Mutations in a minibinder against an actinomycete FCD domain-containing protein

The starting design was a 93-residue, three-helix minibinder set against a largely helical FCD domain-containing protein from Actinomycetes. All structures here were modelled, so every effect on binding is a prediction and not a measurement.

Target sequence: MAKVVLRLAIERGDLDWEARVRAAHHRLARTPLYAPEEGEYLSSAWSQAHRAFRRALLEGCGNPVLLDAFDRMWTASELGRRWSAHRTPDRDVADEHRQLEEATLARDADTAIDVLTRHLALTATVLAGPKTGSP

Starting binder sequence: SDEELKEPIEEPRDVLDEFPDAFEQAKKVFEDMLKESSGSEANEIIKAIKTLEYFSPIFEKFLEELKKVKNREELEKVKKEVVAAIEEFVKQL

Predicted structure:
């Protein structure tokens, strides 16, 4: 679903959309992944900036029905994270986001979709977490 | 007892309740796009439609299970199922 919508966004997005993607990426890049008071869990600010970045990428599609479906899917993903007590593994997620922004704004749909595919697969692994729960 | 259910379950029910309609509307958009598509683009749209068709009834089932939860043991069982389904769903996003 998100891959199809991303291709559409790359085809239809205008200059204002490009500026929104850059701003959302900049905010995400400047937001700490972990908050000291939240320990090993992703910070609430990072999670919000991450959602805003992913949504900004798709907003170029110009279709509110598809964006509404993304919003519902994201909310379900957040529910899964909350219920699994997942922690993000130590990997270079910032570089993944940088590559995704670059390919998207270069209008290189095939590269952007390839980067997104790898990013989603790695994100699903984080959601899977340990089956035995926390010790 | 109900005191052991400290987590609100009304929000998860509200989240899941809107899935079937949102997914059906998105599926219709993808079906229209498919009419104008071919090759690998059409294959990606077909995958998106199949993902929506596969997960919509699964999330509806979880909504019904959450309506029936009465204690922490039942909630934890449903939570494990929901997490597993969301994990697979995220792979298809």
């Amino acid at each position: 679903m998100a891959k199809v919508v991303l291709r559409l966004a790359i085809e239809r997005g205008d200059l204002d959309w490009e500026a929104r993607v850059r701003a959302a990426h900049h905010r995400l890049a400047r937001t700490p992944l972990y908050a000291p008071e939240e320990g090993e869990y992703l910070s609430s600010a990072w999670s919000q900036a991450h959602r805003a970045f992913r949504r900004a990428l798709l907003e170029g599609c110009g279709n509110p029905v598809l964006l509404d479906a993304f919003d519902r899917m994201w909310t379900a993903s957040e529910l899964g994270r909350r219920w699994s007590a997942h922690r993000t593994p130590d990997r270079d997620v910032a570089d993944e986001h940088r590559q995704l922004e670059e390919a998207t704004l270069a209008r290189d749909a095939d590269t952007a979709i390839d980067v997104l595919t790898r990013h989603l697969a790695l994100t699903a692994t984080v959601l899977a977490g340990p089956k035995t729960g926390s010790p | 007892s109900d005191e052991e259910l400290k987590e609100p379950i009304e929000e998860p029910r509200d989240v899941l309740d809107e899935f079937p309609d949102a997914f059906e509307q998105a599926k219709k958009v993808f079906e229209d796009m498919l009419k104008e598509s071919s090759g690998s683009e059409a294959n990606e749209i077909i995958k998106a439609i199949k993902t929506l068709e596969y997960f919509s009834p699964i999330f509806e089932k979880f909504l019904e299970e959450l309506k029936k939860v009465k204690n922490r043991e039942e909630l934890e069982k449903v939570k494990k199922e929901v997490v597993a389904a969301i994990e697979e769903f995220v792979k298809q996003l």

The binder's first helix ran along the target from Trp83 past Arg72 to Val65 and Leu66, with binder Glu11 and Glu18 forming salt bridges to target Arg82 and Arg72. The second helix met the target near Val4 and Arg7. The third lay across target Trp83, Ala76 and Ala124, and the binder's last residue rested by target Met73. Each mutant was built on the parent sequence, meaning the best design up to that point, and compared with it.

Mutant 1. Leu93 to Met was predicted to be helpful. Both residues leaned on target Met73 and made backbone hydrogen bonds with target Met1 and Ala2. The flexible, unbranched methionine may have fitted this nonpolar spot more easily, though the unchanged contacts did not show why. Met93 entered the parent sequence.

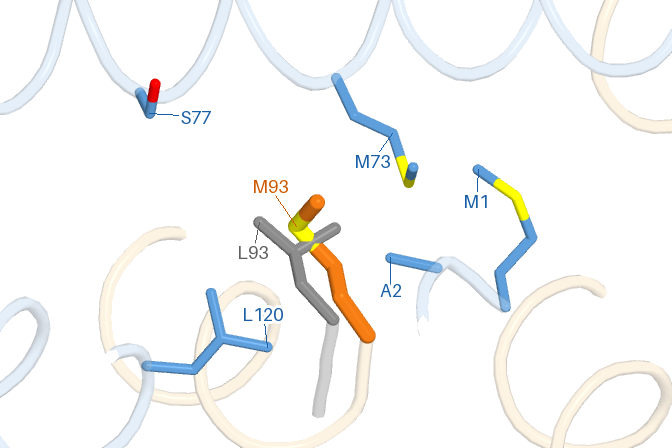
Leu93 to Met near target Met1, Ala2 and Met73, with the old side chain gray, the new one orange and target residues blue. Here and below, any dashes link polar atoms that lie close in one sampled model; the description keeps to bonds found in a majority of the models.

Mutant 2. Val29 to Trp with Val83 to Asp was predicted to be very harmful. Binder Val29 had touched target Val65 and Leu66, and binder Val83 had touched target Trp83, but the mutant could not be placed reliably on the target. A bulky ring at one nonpolar contact or a charge at the other could have been responsible. Neither was kept.

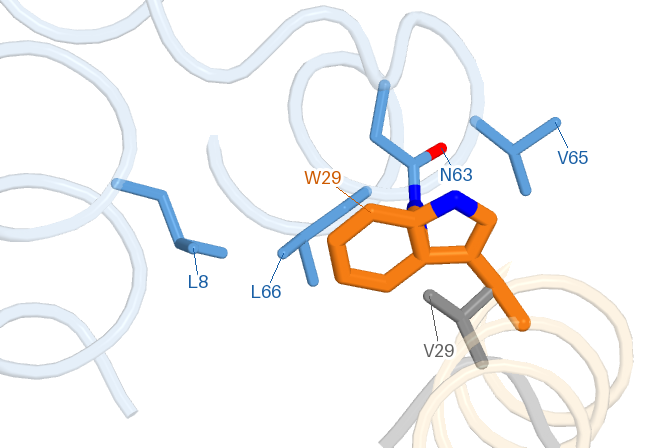
Val29 to Trp near target Leu8, Val65 and Leu66.

Mutant 3. Pro12 to His with Lys79 to Tyr was also predicted to be very harmful. Binder Pro12 had rested against target Leu79 and Trp83, and binder Lys79 against the same tryptophan. With both neighbors of that ring replaced, no trustworthy binding arrangement emerged, and the separate effects could not be read. The parent sequence stood.

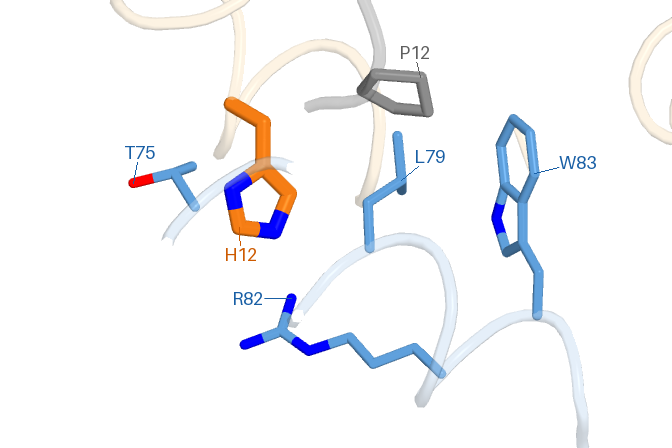
Pro12 to His, overlaid on the parent's pose, near target Leu79, Arg82 and Trp83.

Mutant 4. Glu18 to Leu with Ala48 to Val was predicted to be harmless, with no clear gain. Binder Leu18 still lay against target Arg72 but could not form the salt bridge, while Val48 met target Met1 as alanine had. Binder Met93 gained contact with target Met1; binder Glu44 lost its bridge to target Arg7, and binder Val90 left target Leu120. Either the bridges mattered little or gains and losses cancelled. The pair was not kept.

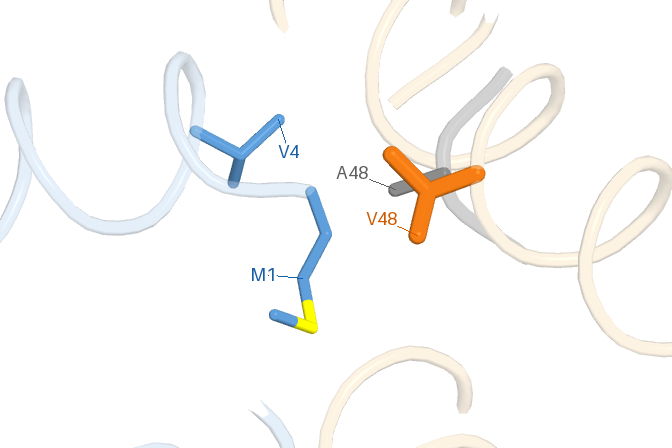
Ala48 to Val beside target Met1 and Val4.

Mutant 5. Phe19 to Met was predicted to be very helpful. The phenylalanine had touched target Arg72, Met73 and Ala76, whereas methionine retained only Ala76. The shorter contact list did not explain the gain, but a slimmer, flexible side chain may have let the helices settle together better than a rigid ring did. Met19 was carried forward.

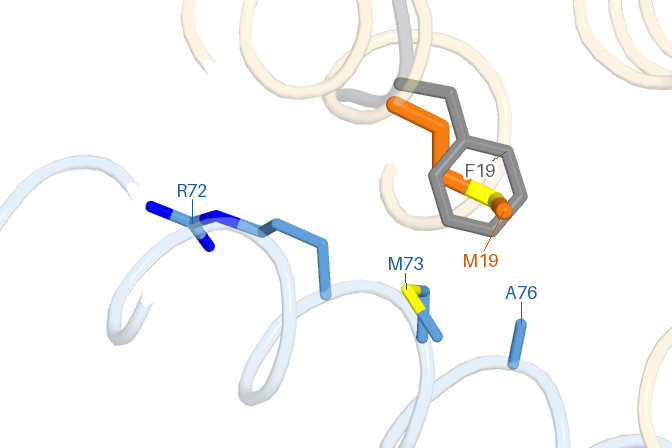
Phe19 to Met facing target Arg72, Met73 and Ala76.

Mutant 6. Val83 to Gln was predicted to be harmful. Binder Val83 had sat against target Trp83 and Ser84. Glutamine kept Ser84 and added a hydrogen bond to the backbone of target Leu127, but left the tryptophan. The new bond apparently did not repay the lost nonpolar contact, and valine stayed.

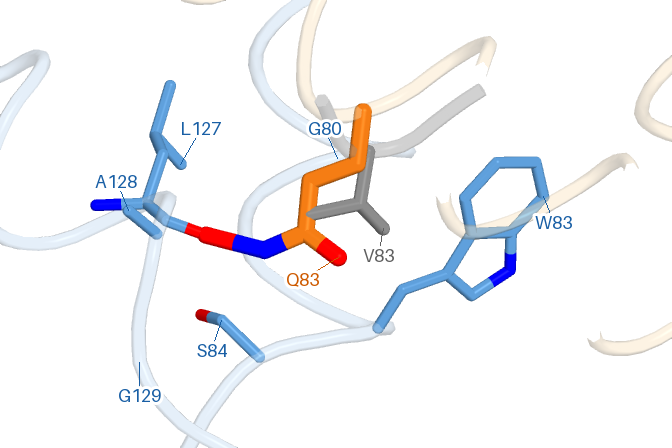
Val83 to Gln among target Trp83, Ser84 and Leu127.

Mutant 7. Val15 to Ala with Ala22 to Leu was predicted to be harmful. Binder Val15 had fitted against target Thr75 and Ala76, which alanine only grazed. Leu22 kept target Arg72 and added Asp68, while binder Asp14 and Met19 gained contact with Arg72, and binder Glu41 with target Arg7. A gap at position 15 or crowding at 22 might have outweighed these additions. Both mutations were dropped.

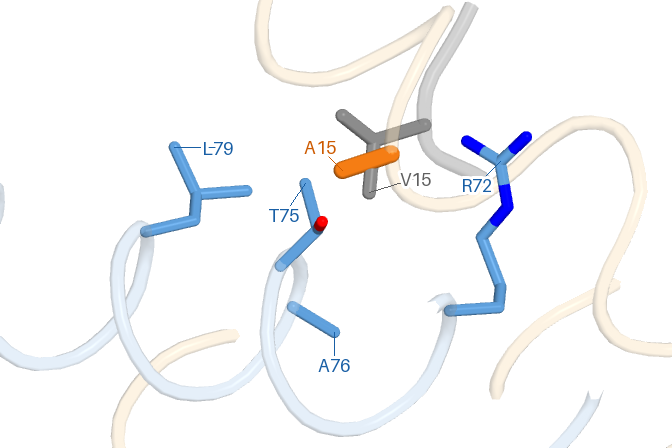
Val15 to Ala near target Arg72, Thr75, Ala76 and Leu79.

Mutant 8. Glu87 to Ser was predicted to be harmless, leaving the design about level. Glutamate had lain against target Ala124 and Ala128. Serine instead hydrogen-bonded to the backbone of Ala124 and touched target Leu127, while binder Lys91 lost Ala124. The negative charge therefore seemed dispensable, but the parent sequence was retained.

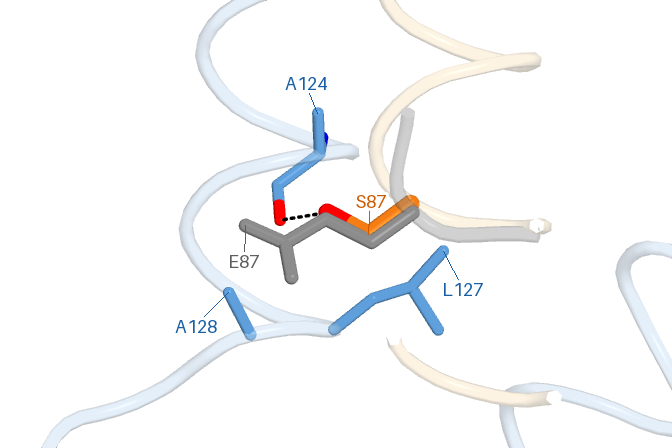
Glu87 to Ser beside target Ala124, Leu127 and Ala128.

Mutant 9. For Ile86 to Val with Lys91 to Arg, the predicted effect was harmful. The shorter binder Val86 met target Ser77 and Gly80 in place of Ala76, while Arg91 touched target Ala124 just as lysine had. Poorer filling over the target's small residues was a plausible cause, although the arginine could not be excluded. Neither was adopted.

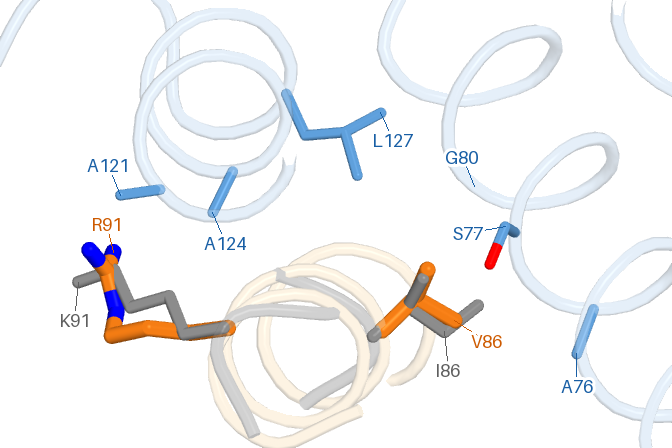
Ile86 to Val and Lys91 to Arg near target Ala76, Ser77, Gly80 and Ala124.

Mutant 10. Lys79 to Arg with Val83 to Gln was predicted to be very harmful. Binder Arg79 still touched target Trp83, but Gln83 exchanged target Trp83 and Ser84 for the backbone hydrogen bond to Leu127. Binder Val82 also left the tryptophan, binder Glu11 lost its bridge to target Arg82, and binder Met93 left target Met73. The setback exceeded that of Gln83 alone, suggesting that arginine added its own cost. The pair was discarded.

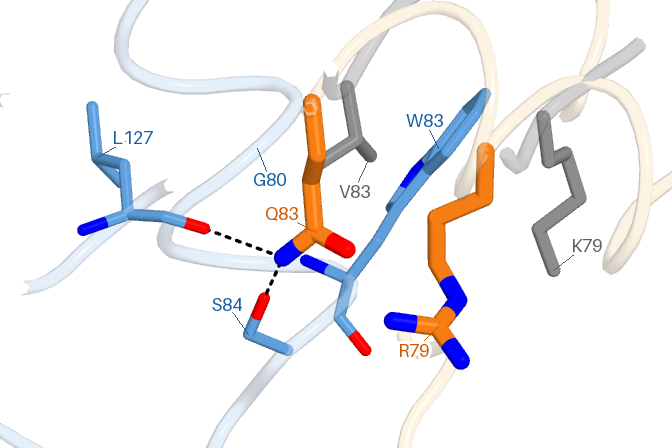
Val83 to Gln and Lys79 to Arg around target Trp83, Ser84 and Leu127.

Mutant 11. Ile45 to Phe with Glu87 to Lys was predicted to be helpful. Binder Phe45 kept target Val4 and extended to Leu8, and neighboring binder Glu44 gained target Val4 and Arg7. Lys87 retained target Ala124 but not Ala128. Fuller coverage of the target's first helix was a reasonable explanation, though the charge reversal may have contributed. Both mutations joined the parent sequence.

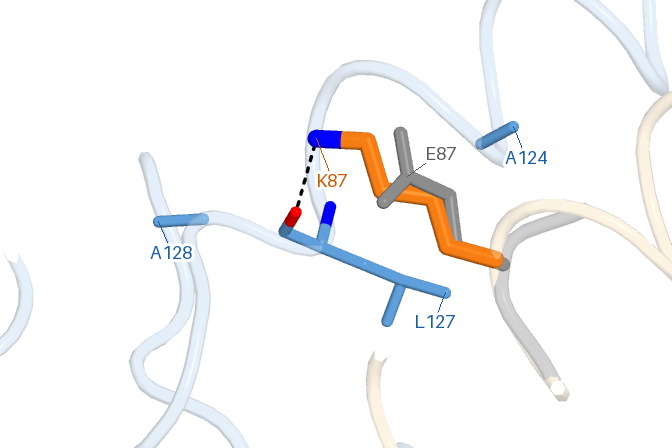
Glu87 to Lys near target Ala124, Leu127 and Ala128.

Mutant 12. Lys80 to Trp with Val83 to Trp was predicted to be very harmful. Binder Lys80 had had no lasting target contact, and its replacement reached target Pro130. The ring at binder position 83 spread over target Ser84 and Leu127 through Pro130, but lost target Trp83. Binder Ile86 left target Ala76, while binder Met93 gained target Trp74. Extra contact with the target's probably flexible tail seemed a poor substitute for the original fit, and neither mutation was kept.

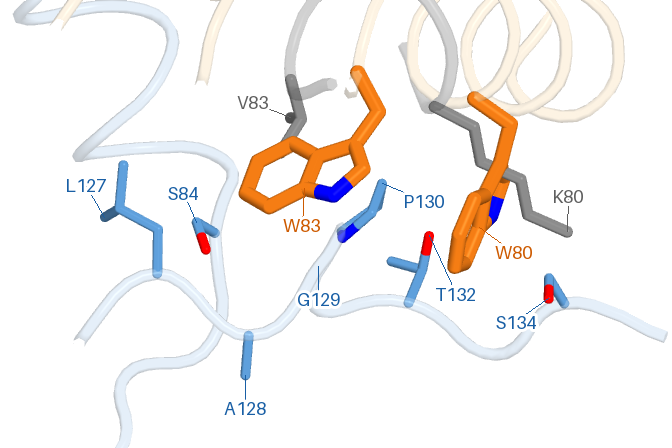
Val83 to Trp and Lys80 to Trp near target Ser84, Leu127, Ala128, Gly129 and Pro130.

Mutant 13. Ala26 to Val came out as harmless in the prediction, without improving the design. Alanine had only brushed target Val65, Leu66 and Ala69, whereas valine made firm contact with Leu66. Binder Met19 gained target Met73 and binder Lys91 hydrogen-bonded to target Lys3, but binder Glu44, Phe45 and Ile86 lost target Val4, Leu8 and Ala76, respectively. These shifts appeared to balance, and alanine stayed.

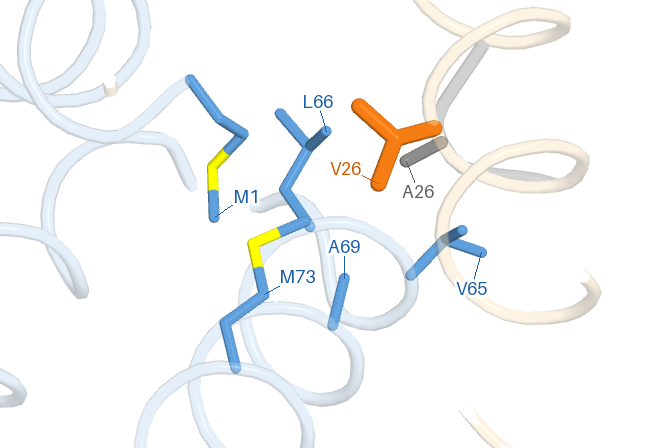
Ala26 to Val facing target Val65, Leu66 and Ala69.

Mutant 14. Lys79 to Arg, on its own, was predicted to be very harmful. Both side chains lay against target Trp83, so the contacts offered no explanation. Since the charge was preserved, the position appeared to need something more specific, perhaps lysine's slender shape. Lysine was retained.

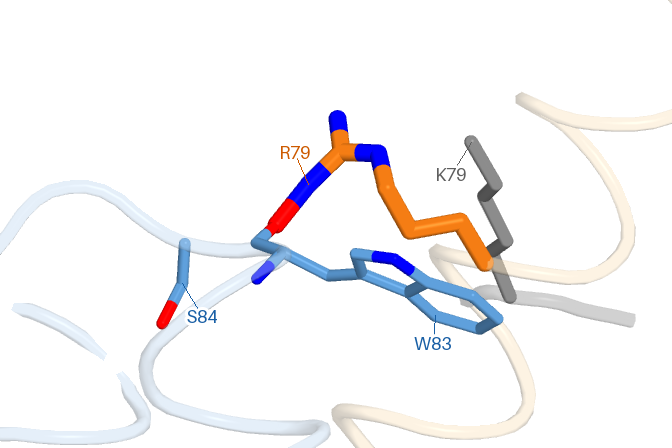
Lys79 to Arg beside target Trp83 and Ser84.

Mutant 15. Binder Glu11 to Leu was predicted to be very harmful. The salt bridge to target Arg82 disappeared, and leucine only skimmed target Leu79 and Trp83. Binder Pro12 lost both those residues and binder Val15 lost target Ala76, although binder Met19 gained target Arg72. The charge pair probably held this end of the binder against the target, and glutamate was kept.

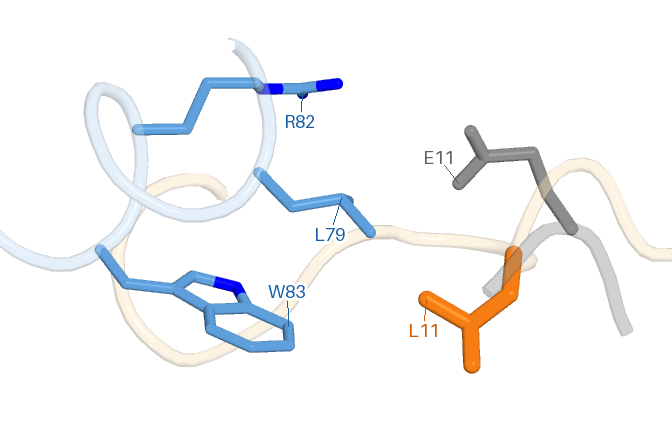
Binder Glu11 to Leu near target Leu79, Arg82 and Trp83.

Mutant 16. The predicted effect of Lys79 to Val was very harmful. Where lysine had lain along target Trp83, the short, branched valine gave no dependable model of the complex. It may have lacked the reach to cover the ring, and it also removed the charge. The parent sequence was unchanged.

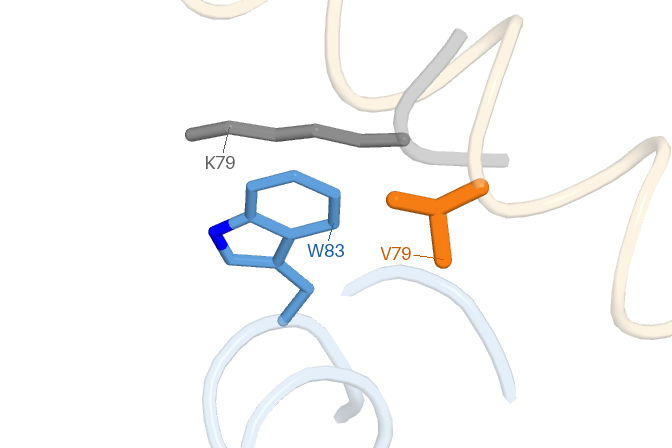
Lys79 to Val, overlaid on the parent's pose, beside target Trp83.

Mutant 17. Gln25 to Leu with Lys79 to Arg was predicted to be harmful. Binder Leu25 turned a glancing contact with target Val65 into a firm one, and Arg79 remained on target Trp83. Binder Met19, Ala22 and Gln92 gained target Met73, Ala69 and Met1, respectively, while binder Lys87 lost target Ala124. The setback was smaller than with Arg79 alone, so leucine may have partly compensated, but it was never tested by itself. Neither was kept.

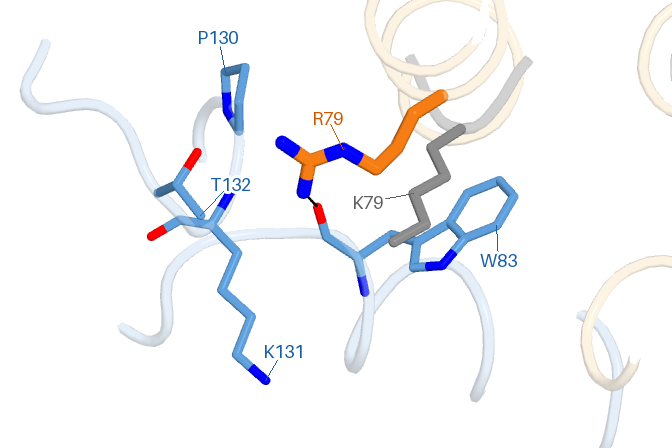
Lys79 to Arg near target Trp83, Pro130, Lys131 and Thr132.

Mutant 18. Val29 to Met was predicted to be very harmful. Methionine still touched target Val65 and Leu66, but binder Phe30, Met33 and Glu44 lost target Val4, Leu8 and Arg7, respectively. New contacts from binder Ile86 to target Leu79, and from binder Met93 to target Phe70 and Trp74, suggested that the binder had shifted. The longer side chain may have pried it off the target's first helix. Valine stayed.

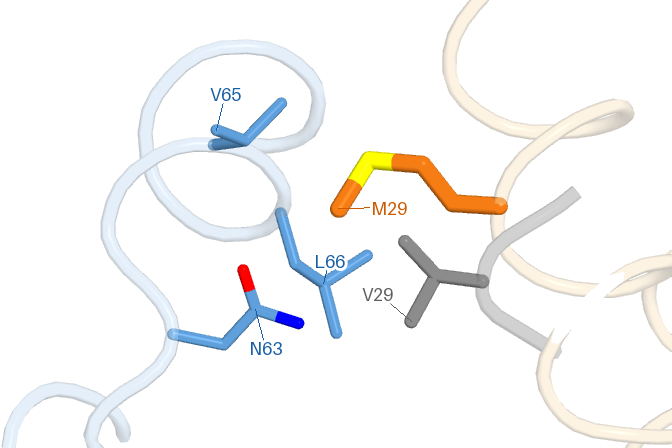
Val29 to Met near target Asn63, Val65 and Leu66.

Mutant 19. Lys79 to Tyr was predicted to be very harmful. An aromatic ring might have stacked on target Trp83, where lysine had lain, but no credible bound arrangement was found. This mutation alone could account for the result of mutant 3, leaving the effect of His12 unknown. It was not adopted.

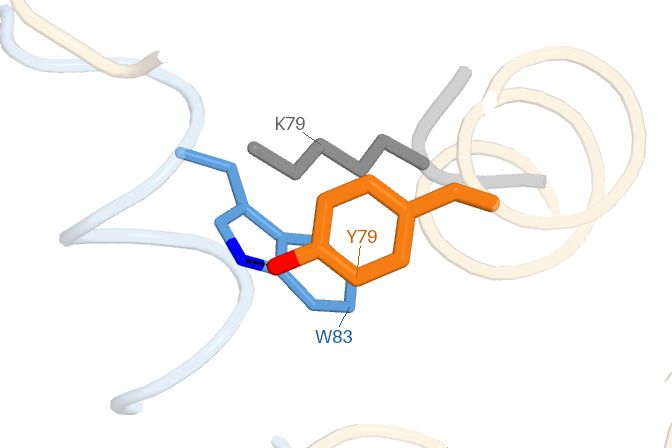
Lys79 to Tyr beside target Trp83.

The best design overall was mutant 11, which carried Phe19 to Met, Ile45 to Phe, Glu87 to Lys and Leu93 to Met. It was predicted to be much better than the starting design, and its interface was modelled with confidence.

Final binder sequence: SDEELKEPIEEPRDVLDEMPDAFEQAKKVFEDMLKESSGSEANEFIKAIKTLEYFSPIFEKFLEELKKVKNREELEKVKKEVVAAIKEFVKQM

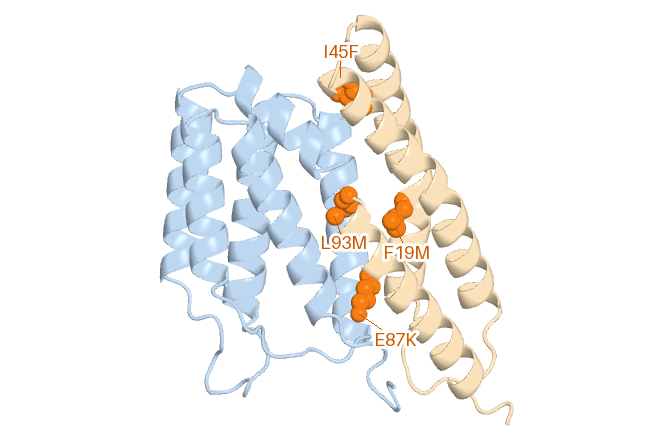
The final complex, with the target pale blue, the binder pale orange and side chains that differ from the start as orange spheres.

The predictions favored a closely fitted, mostly nonpolar interface with a specific arrangement around target Arg82 and Trp83. There the binder did best with Glu11 for the salt bridge, Lys79 along the tryptophan and a compact, nonpolar Val83 beside it. Along the middle of the site, flexible methionines were preferred at binder positions 19 and 93, against target Ala76 and Met73, with Val15 and Ile86 remaining as nonpolar cover for Ala76. At the other end, target Val65 and Leu66 suited a small Val29. Target Val4 and Leu8 accommodated the aromatic Phe45, whose predicted benefit was seen only together with Lys87. Binder positions 26 and 87 were more forgiving, as were 18 and 48 when changed as a pair.

The predictions argued against replacing binder Lys79, even with arginine, against removing the charge at binder position 11, against a longer side chain at 29, and against polar or bulky residues at 83. Added contacts were not favored when they came at the expense of the fit around target Trp83 or the target's first helix.